# A minibinder against a Eubacteriales transcriptional repressor

We start with a 66-residue minibinder that rests its first and third helices against our target, a transcriptional repressor from Eubacteriales.

Here is the target: MRKKREFGDDLRLCGLRNTKQRSAILEILGQSDQPLAAEQVFTELINKGITVNLSTVYRTLDILSAKNLATKLNITGENRTLFEYNEEVHRHYLICLGCKEIITINNCPLKGYEKSLAKETNYAIAGHKLDVYGYCPKCNQNREGQEEDE

And here is the starting binder: SQEELDRAWREFFRRFDRLYQRHKAGKPLDEEIVREMEDLLEILRGGRYYPQMKKSLENLIKRFQQ

Predicted starting complex, target first:
């Protein structure tokens, strides 16, 4: 469950000036259950009454990503970069290669592995990236029908 | 086709921006642009972006009524 919070503090802790635009972008990302394209963030900003152009949205999302306040996602079969708020509890996604549906996976399977890896290597583990690709039941049924004929 | 979906995506946001610029200029809602955007949304129906795009258009239209 995501609640409104003081995004200005997050910006200041990362060495960024707290602007209305930056905090609004973080709010949009933080309140979304799914990763968003820059164009979607743009439309949300406009509908909140915040004047912005799309190039500024791209630039801001890049800055927020470089400061680890947002995470960039490039998923297979998607031509555009998606962005999500970088939460303390990170999320992983299951993506259908057929219809591009995205399902959130709430349990991170790598936490135990990362603990073991840190123990064995003495690394301070800083993170990982994991998304899973496959076919939803509907798309898979279409695939299996075609392959069974051969 | 993916090319068709990508074009519909780009054309929708181009028209979203045009409606927004009209609102900023104090001009009335252009219903032809709205119809074009609704047609583009129909191409994108069933895709993951459709619900948010539809809602965004509805919200922009409401701003013209205020």
């Amino acid at each position: 469950m995501r609640k409104k919070r003081e995004f200005g503090d997050d910006l200041r802790l990362c060495g960024l000036r707290n602007t209305k635009q930056r905090s609004a972008i973080l709010e949009i990302l933080g309140q979304s259950d799914q990763p968003l394209a820059a164009e979607q963030v743009f439309t949300e900003l406009i509908n909140k009454g915040i004047t912005v152009n799309l190039s500024t949205v791209y630039r801001t999302l890049d800055i927020l990503s470089a400061k680890n306040l947002a995470t960039k996602l490039n998923i297979t079969g998607e031509n555009r970069t998606l962005f999500e708020y970088n939460e303390e509890v990170h999320r992983h996604y299951l993506i259908c290669l057929g219809c591009k549906e995205i399902i959130t996976i709430n349990n991170c399977p790598l936490k135990g592995y990362e603990k073991s890896l840190a123990k064995e290597t003495n690394y301070a583990i800083a993170g990982h990236k994991l998304d899973v690709y496959g076919y939803c039941p509907k798309c898979n049924q279409n695939r299996e029908g075609q392959e069974e004929d051969e | 086709s993916q090319e068709e979906l990508d074009r519909a995506w780009r054309e929708f946001f181009r028209r979203f921006d045009r409606l927004y610029q009209r609102h900023k200029a104090g001009k009335p809602l252009d219903e032809e642009i709205v119809r074009e955007m609704e047609d583009l949304l129909e191409i994108l129906r069933g895709g993951r972006y459709y619900p948010q795009m539809k809602k965004s258009l509805e919200n922009l239209i409401k701003r013209f009524q205020q």

Every structure and outcome we discuss is a prediction, with no binding experiment behind it.

On binder helix 1, W9 lies against target A37, E39 and R80, while F13, F16 and Y20 follow a target helix from E39 through T43 to I46. Binder D6 makes polar contacts with target N79 and R80. From helix 3, Y49 reaches target E78, and Q52, S56 and R63 hydrogen-bond along the target helix. Each mutant is built from, and compared with, the best design so far: the incumbent.

## 1. W9H/D17M

With W9H/D17M, the modelled interface deteriorates. Histidine offers a smaller, more polar ring where tryptophan covered target A37, E39 and R80, whereas binder D17 only grazed target F42. That makes position 9 the likelier cause, but the mutant has no reliable placement for us to inspect.

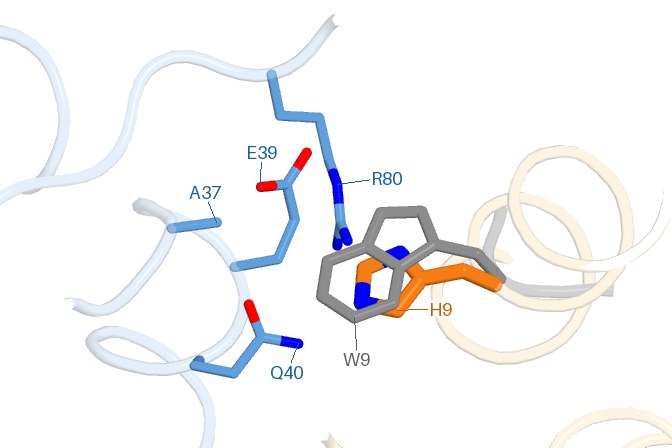
W9H, with the old side chain in gray, the new one in orange, and target A37, E39, Q40 and R80 in blue. In every panel, a dashed line is a polar contact in that particular model; some don't hold up in repeat predictions, and the text doesn't count them.

## 2. K24V/Q52R/R63M

K24V/Q52R/R63M is predicted to destabilize the complex. The binder sits differently: position 52 gives up hydrogen bonds to target Q40, T43 and E44 and lies against F42 and I46 instead. Position 63 loses its bond to the target's I46 backbone, and position 24 remains marginal. The lost bonds may matter, but we cannot single out one mutation.

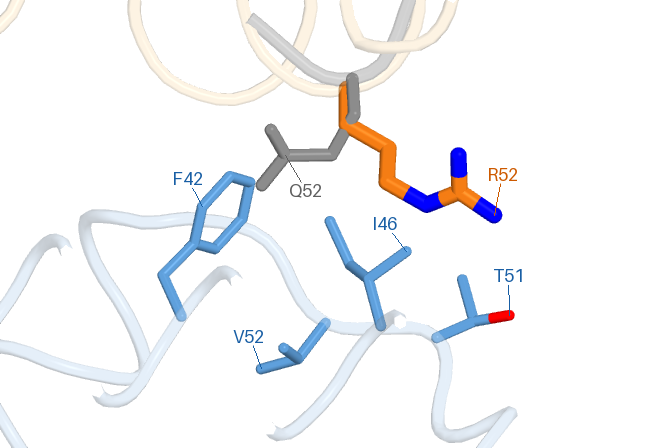
Q52R near target F42, I46, T51 and V52, with the old binder overlaid on the new pose.

## 3. W9E/K27E

Next is W9E/K27E, predicted to be very harmful. No convincing bound arrangement emerges. Binder K27 had no lasting contact, so suspicion falls on position 9, where a broad ring gives way to a negative charge that target E39 could repel.

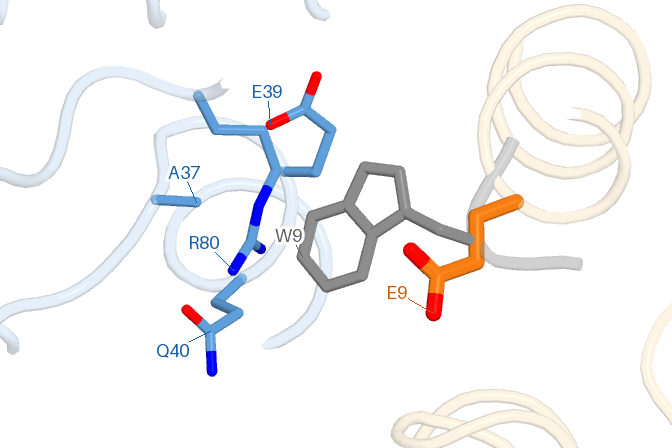
W9E beside target A37, E39, Q40 and R80.

## 4. Y49E

Y49E alone makes the modelled interface deteriorate sharply. The tyrosine leaned on target Q40, E78 and L82 and hydrogen-bonded to E78; with glutamate, the binder cannot be placed reliably. We can infer two costs: lost aromatic surface, and one acid facing another.

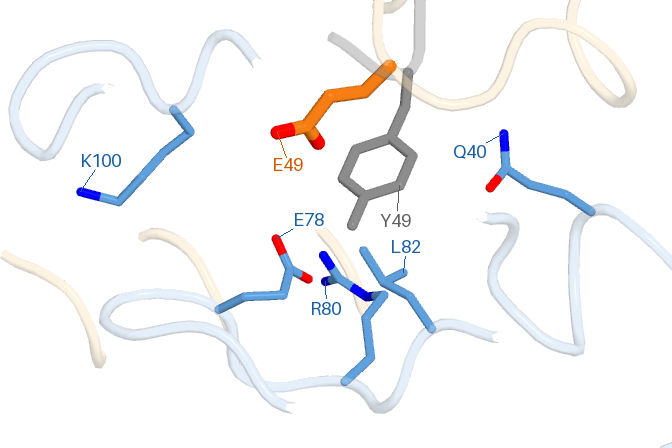
Y49E overlaid on the earlier pose, near target Q40, E78, R80 and L82.

## 5. F13S/R48F/S56D

F13S/R48F/S56D is predicted to destabilize the complex severely. Binder F13 covered target E39 and T43, R48 bonded to target Q34, and S56 to target T43 and N47. Now the docking is uncertain. Serine removes a ring and aspartate brings charge near target E44, both plausible penalties that we cannot separate from the effect of R48F.

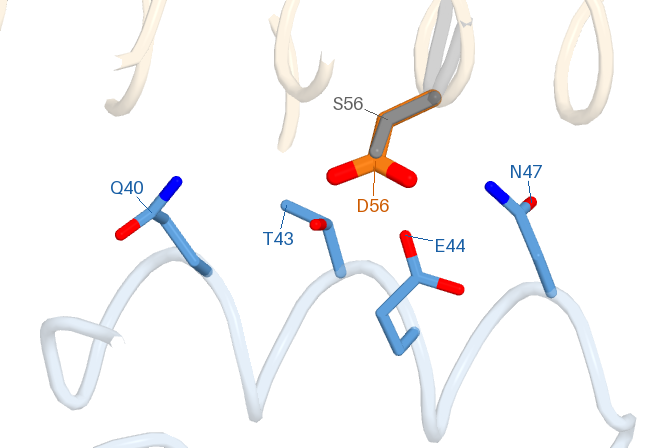
S56D overlaid on the earlier pose, with target Q40, T43, E44 and N47.

## 6. Y49V

What about Y49V? It is predicted to be harmful, and leaves no dependable pose. Valine is uncharged, so repulsion cannot be the whole story at this position. It probably lacks the reach to cover target Q40, E78 and L82, and it has no hydroxyl to offer E78.

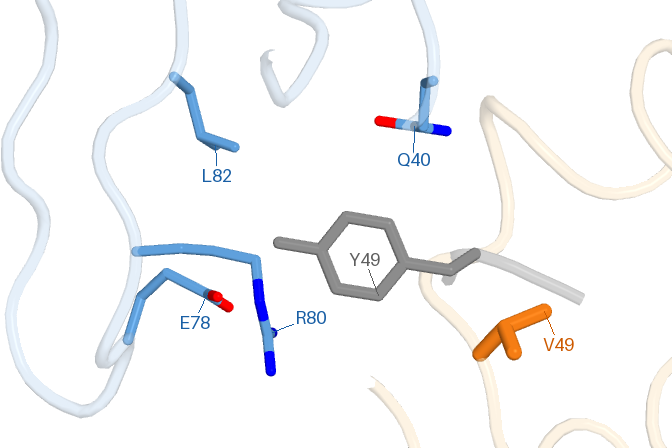
Y49V overlaid on the earlier pose, beside target Q40, E78, R80 and L82.

## 7. W9Y/F13W/R63M

With W9Y/F13W/R63M, the modelled interface improves, and we have a new incumbent. Y9 keeps a ring against target E39 and R80 and adds a hydrogen bond to E39. W13 covers target E39 and T43, and M63 trades a backbone hydrogen bond for nonpolar contact with target I46.

Elsewhere, binder D17 now engages target N53 and the L54 backbone, while Q52 and S56 lose bonds to target E44 and T43, respectively. Keeping both rings while adding a hydroxyl looks useful, but the credit belongs to the whole set.

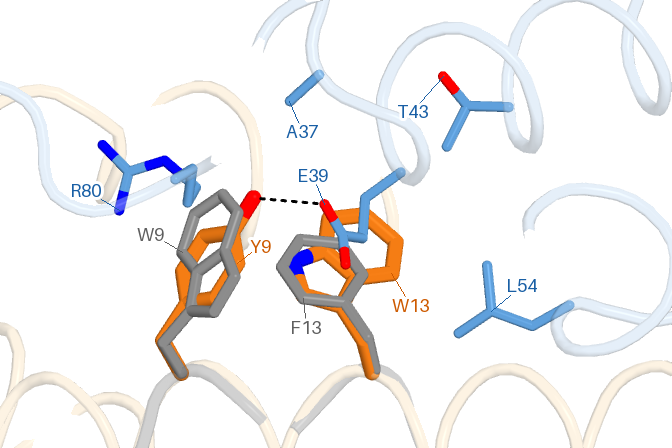
W9Y/F13W with target A37, E39, T43, L54 and R80, the old binder overlaid on the new pose.

## 8. Q2M/D17S/Y49A

The prediction for Q2M/D17S/Y49A is a less stable complex. Position 2 stays peripheral, and S17 keeps the bond to the target's L54 backbone, though it loses N53. A49 lets go of target E78 and R80. Binder Y50 steps in there, while R48 leaves target K100. Losing the Y49 ring is a plausible cause, given the earlier single mutations.

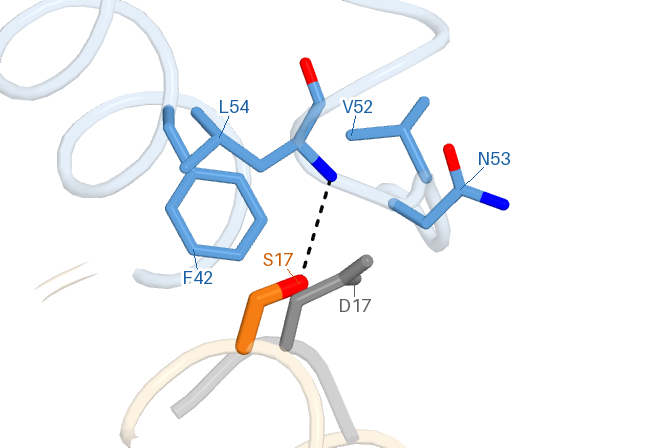
D17S among target F42, V52, N53 and L54.

## 9. Y20M

Y20M is predicted to be very harmful. The incumbent's tyrosine rests on target F42 and I46, and with methionine the binding mode becomes unclear. Because methionine is hydrophobic too, this patch seems to need the shape of a flat, rigid ring.

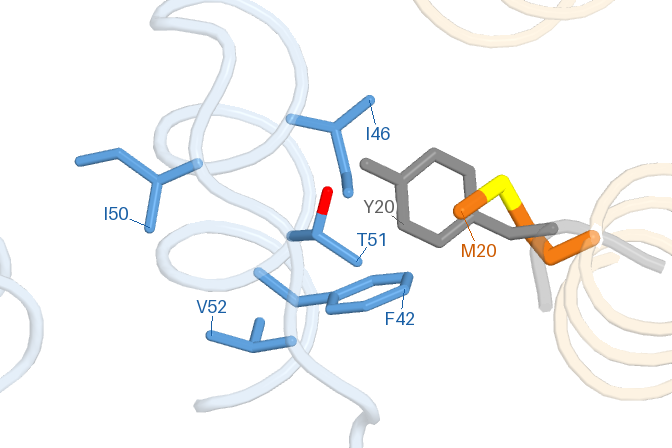
Y20M beside target F42, I46, I50, T51 and V52.

## 10. Y20I/Q21R

Under Y20I/Q21R, the modelled interface deteriorates badly, with no trustworthy placement. Branched isoleucine may fit target F42 and I46 poorly. We also replace Q21, which touched target N53 and bonded to the V52 backbone, so either mutation could contribute.

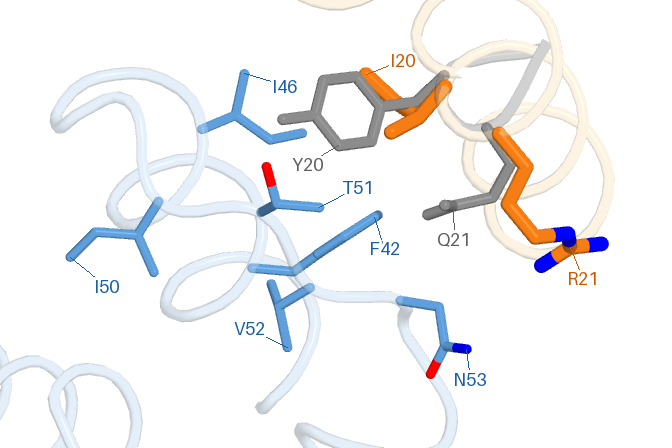
Y20I/Q21R overlaid on the earlier pose, near target F42, I46, V52 and N53.

## 11. Y20I/Y49S/S56N

Y20I/Y49S/S56N is predicted to destabilize the complex greatly. Binder S56 only brushed target T43, but the tyrosines held separate patches: target F42 and I46 for Y20, target E78 and R80 for Y49. Removing both rings probably explains why no clear pose remains.

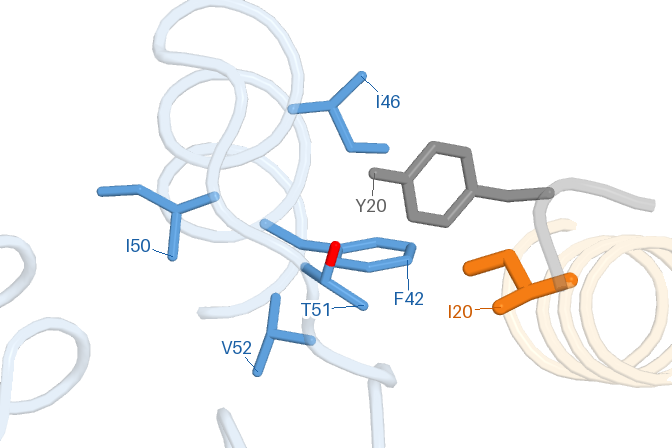
Y20I overlaid on the earlier pose, with target F42, I46, I50, T51 and V52.

## 12. R48Q

R48Q is predicted to be helpful, and we carry it forward. The arginine touched target K100 and bonded to its backbone; glutamine makes no persistent contact. Meanwhile, binder W13 gains target F42, and Y50 takes over from Y49 in bonding to target E78 and touching R80. Removing a positive charge near a lysine may help, though the contacts alone do not settle the reason.

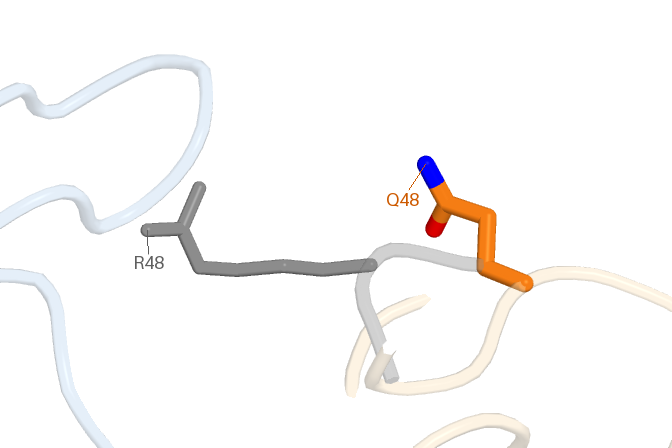
R48Q, with the old binder overlaid on the new pose and no target residue near enough to draw.

## 13. Y9K/Q52Y

For Y9K/Q52Y, the predicted harm is large, and the binder finds no well-defined seat. Lysine might pair with target E39, but it sacrifices the ring and approaches the target's positive R80. Tyrosine adds bulk where Q52 met target Q40 and T43. We cannot tell how the damage divides.

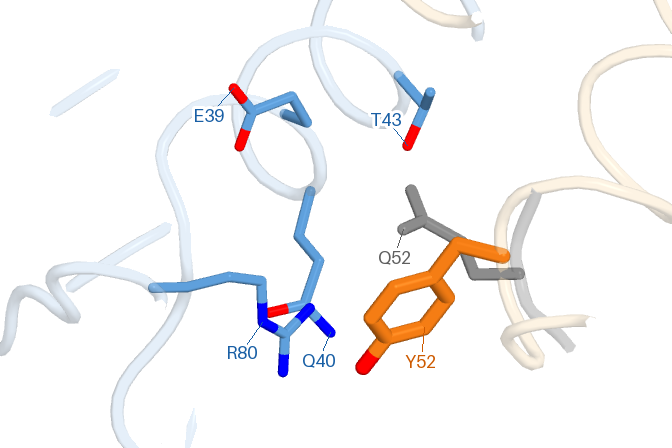
Q52Y overlaid on the earlier pose, beside target E39, Q40, T43 and R80.

## 14. D6K/D17Y

D6K/D17Y makes the modelled interface deteriorate steeply. K6 touches target N79 without the old hydrogen bond. Y17 still contacts target F42, N53 and L54, but bonds to N53 instead of the L54 backbone. Binder W13 loses target F42, and Q21 loses target V52 and N53. Perhaps the bulky ring displaces its neighbours, although the charge reversal at position 6 may also cost something.

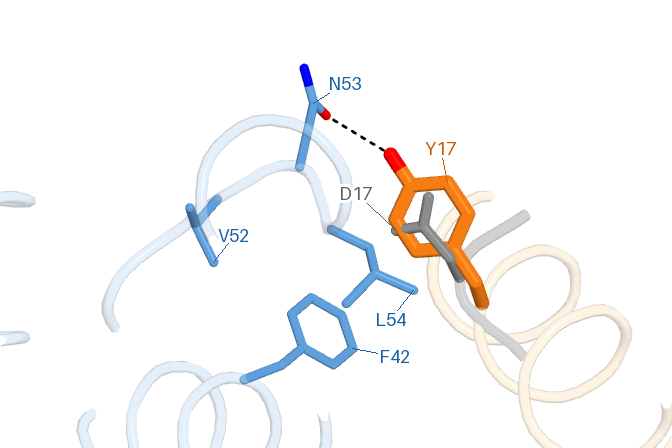
D17Y among target F42, V52, N53 and L54.

## 15. Y9E/W13F/M63K

Y9E/W13F/M63K is predicted to be strongly destabilizing, and its pose is unresolved. Again an acid replaces the ring beside target E39, while lysine brings charge to the target's nonpolar I46. Phenylalanine served at position 13 in the starting design, so the other two mutations look more suspect.

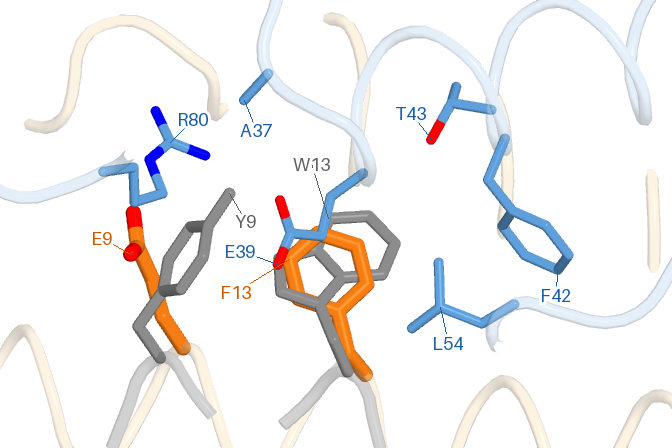
Y9E/W13F near target A37, E39, F42, T43, L54 and R80.

## 16. D6P

D6P is predicted to be harmless but no improvement, so the incumbent stays. Proline touches target N79 without aspartate's hydrogen bond, and binder Q2 loses its contact with that same residue. The bond appears dispensable, and proline may be tolerated because it sits early in the helix.

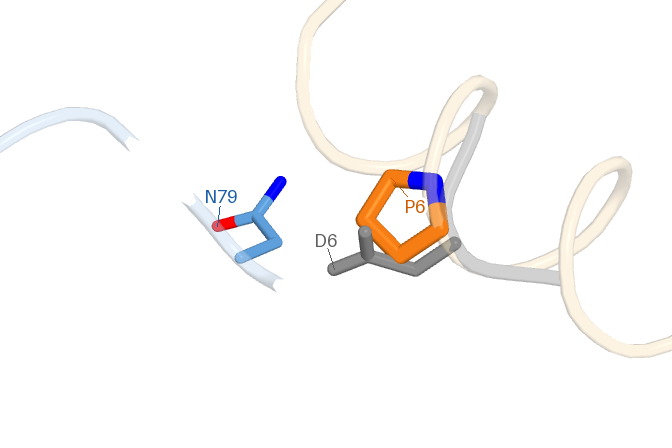
D6P beside target N79.

## 17. L5I/Q52F

L5I/Q52F is predicted to stabilize the complex, and becomes the incumbent. F52 gives up a hydrogen bond to target T43 and lies across Q40 and T43, polar residues that also offer carbon surface. Binder Y49 regains target E78 and R80, while Y50 loses its E78 bond; W13 and Q2 lose target F42 and N79, respectively. Position 5 has no regular target contact before or after, so F52 is the likelier contributor, though it is never tested alone.

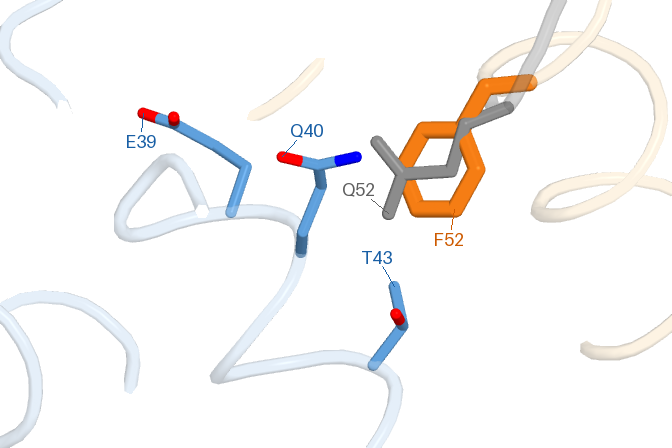
Q52F beside target E39, Q40 and T43.

## What this target wants

Our best design carries L5I/W9Y/F13W/R48Q/Q52F/R63M, and its confidently modelled interface is far better than the one we started with.

Its sequence is: SQEEIDRAYREFWRRFDRLYQRHKAGKPLDEEIVREMEDLLEILRGGQYYPFMKKSLENLIKMFQQ

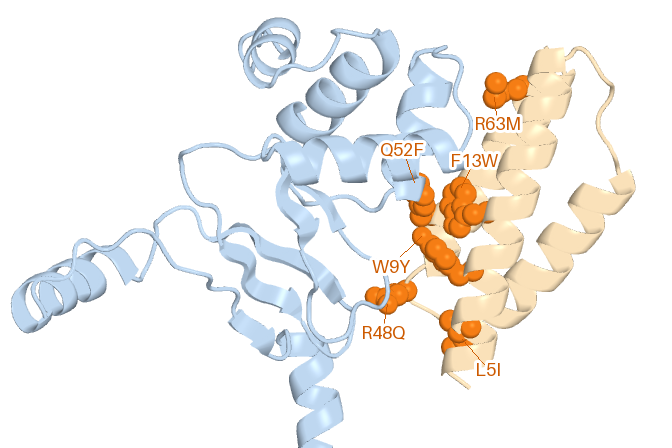
The whole final complex, with the target in pale blue, the binder in pale orange and the mutated side chains as orange spheres.

The predictions favor aromatic side chains along the target helix from E39 to I46 and against the loop holding E78 and R80. The clearest cases are binder Y20, on target F42 and I46, and Y49, at target E78: every single replacement tried is predicted to be harmful. Combined mutations support tyrosine at 9, bonding to target E39, along with tryptophan at 13, phenylalanine at 52 and methionine at 63. Binder F16 lies within this surface but is never varied.

Around that core, the favored design keeps polar D17 and Q21, which bond to the target backbone at L54 and V52, and rests K24 on target T51. At 48, neutral glutamine is preferred to arginine, even at the cost of contacts.

The predictions argue against trading the rings at 20 and 49 for non-aromatic side chains and, less directly, against charge at 9 or bulk at 17. Above all, they favor keeping well-placed rings, even where the target surface looks polar.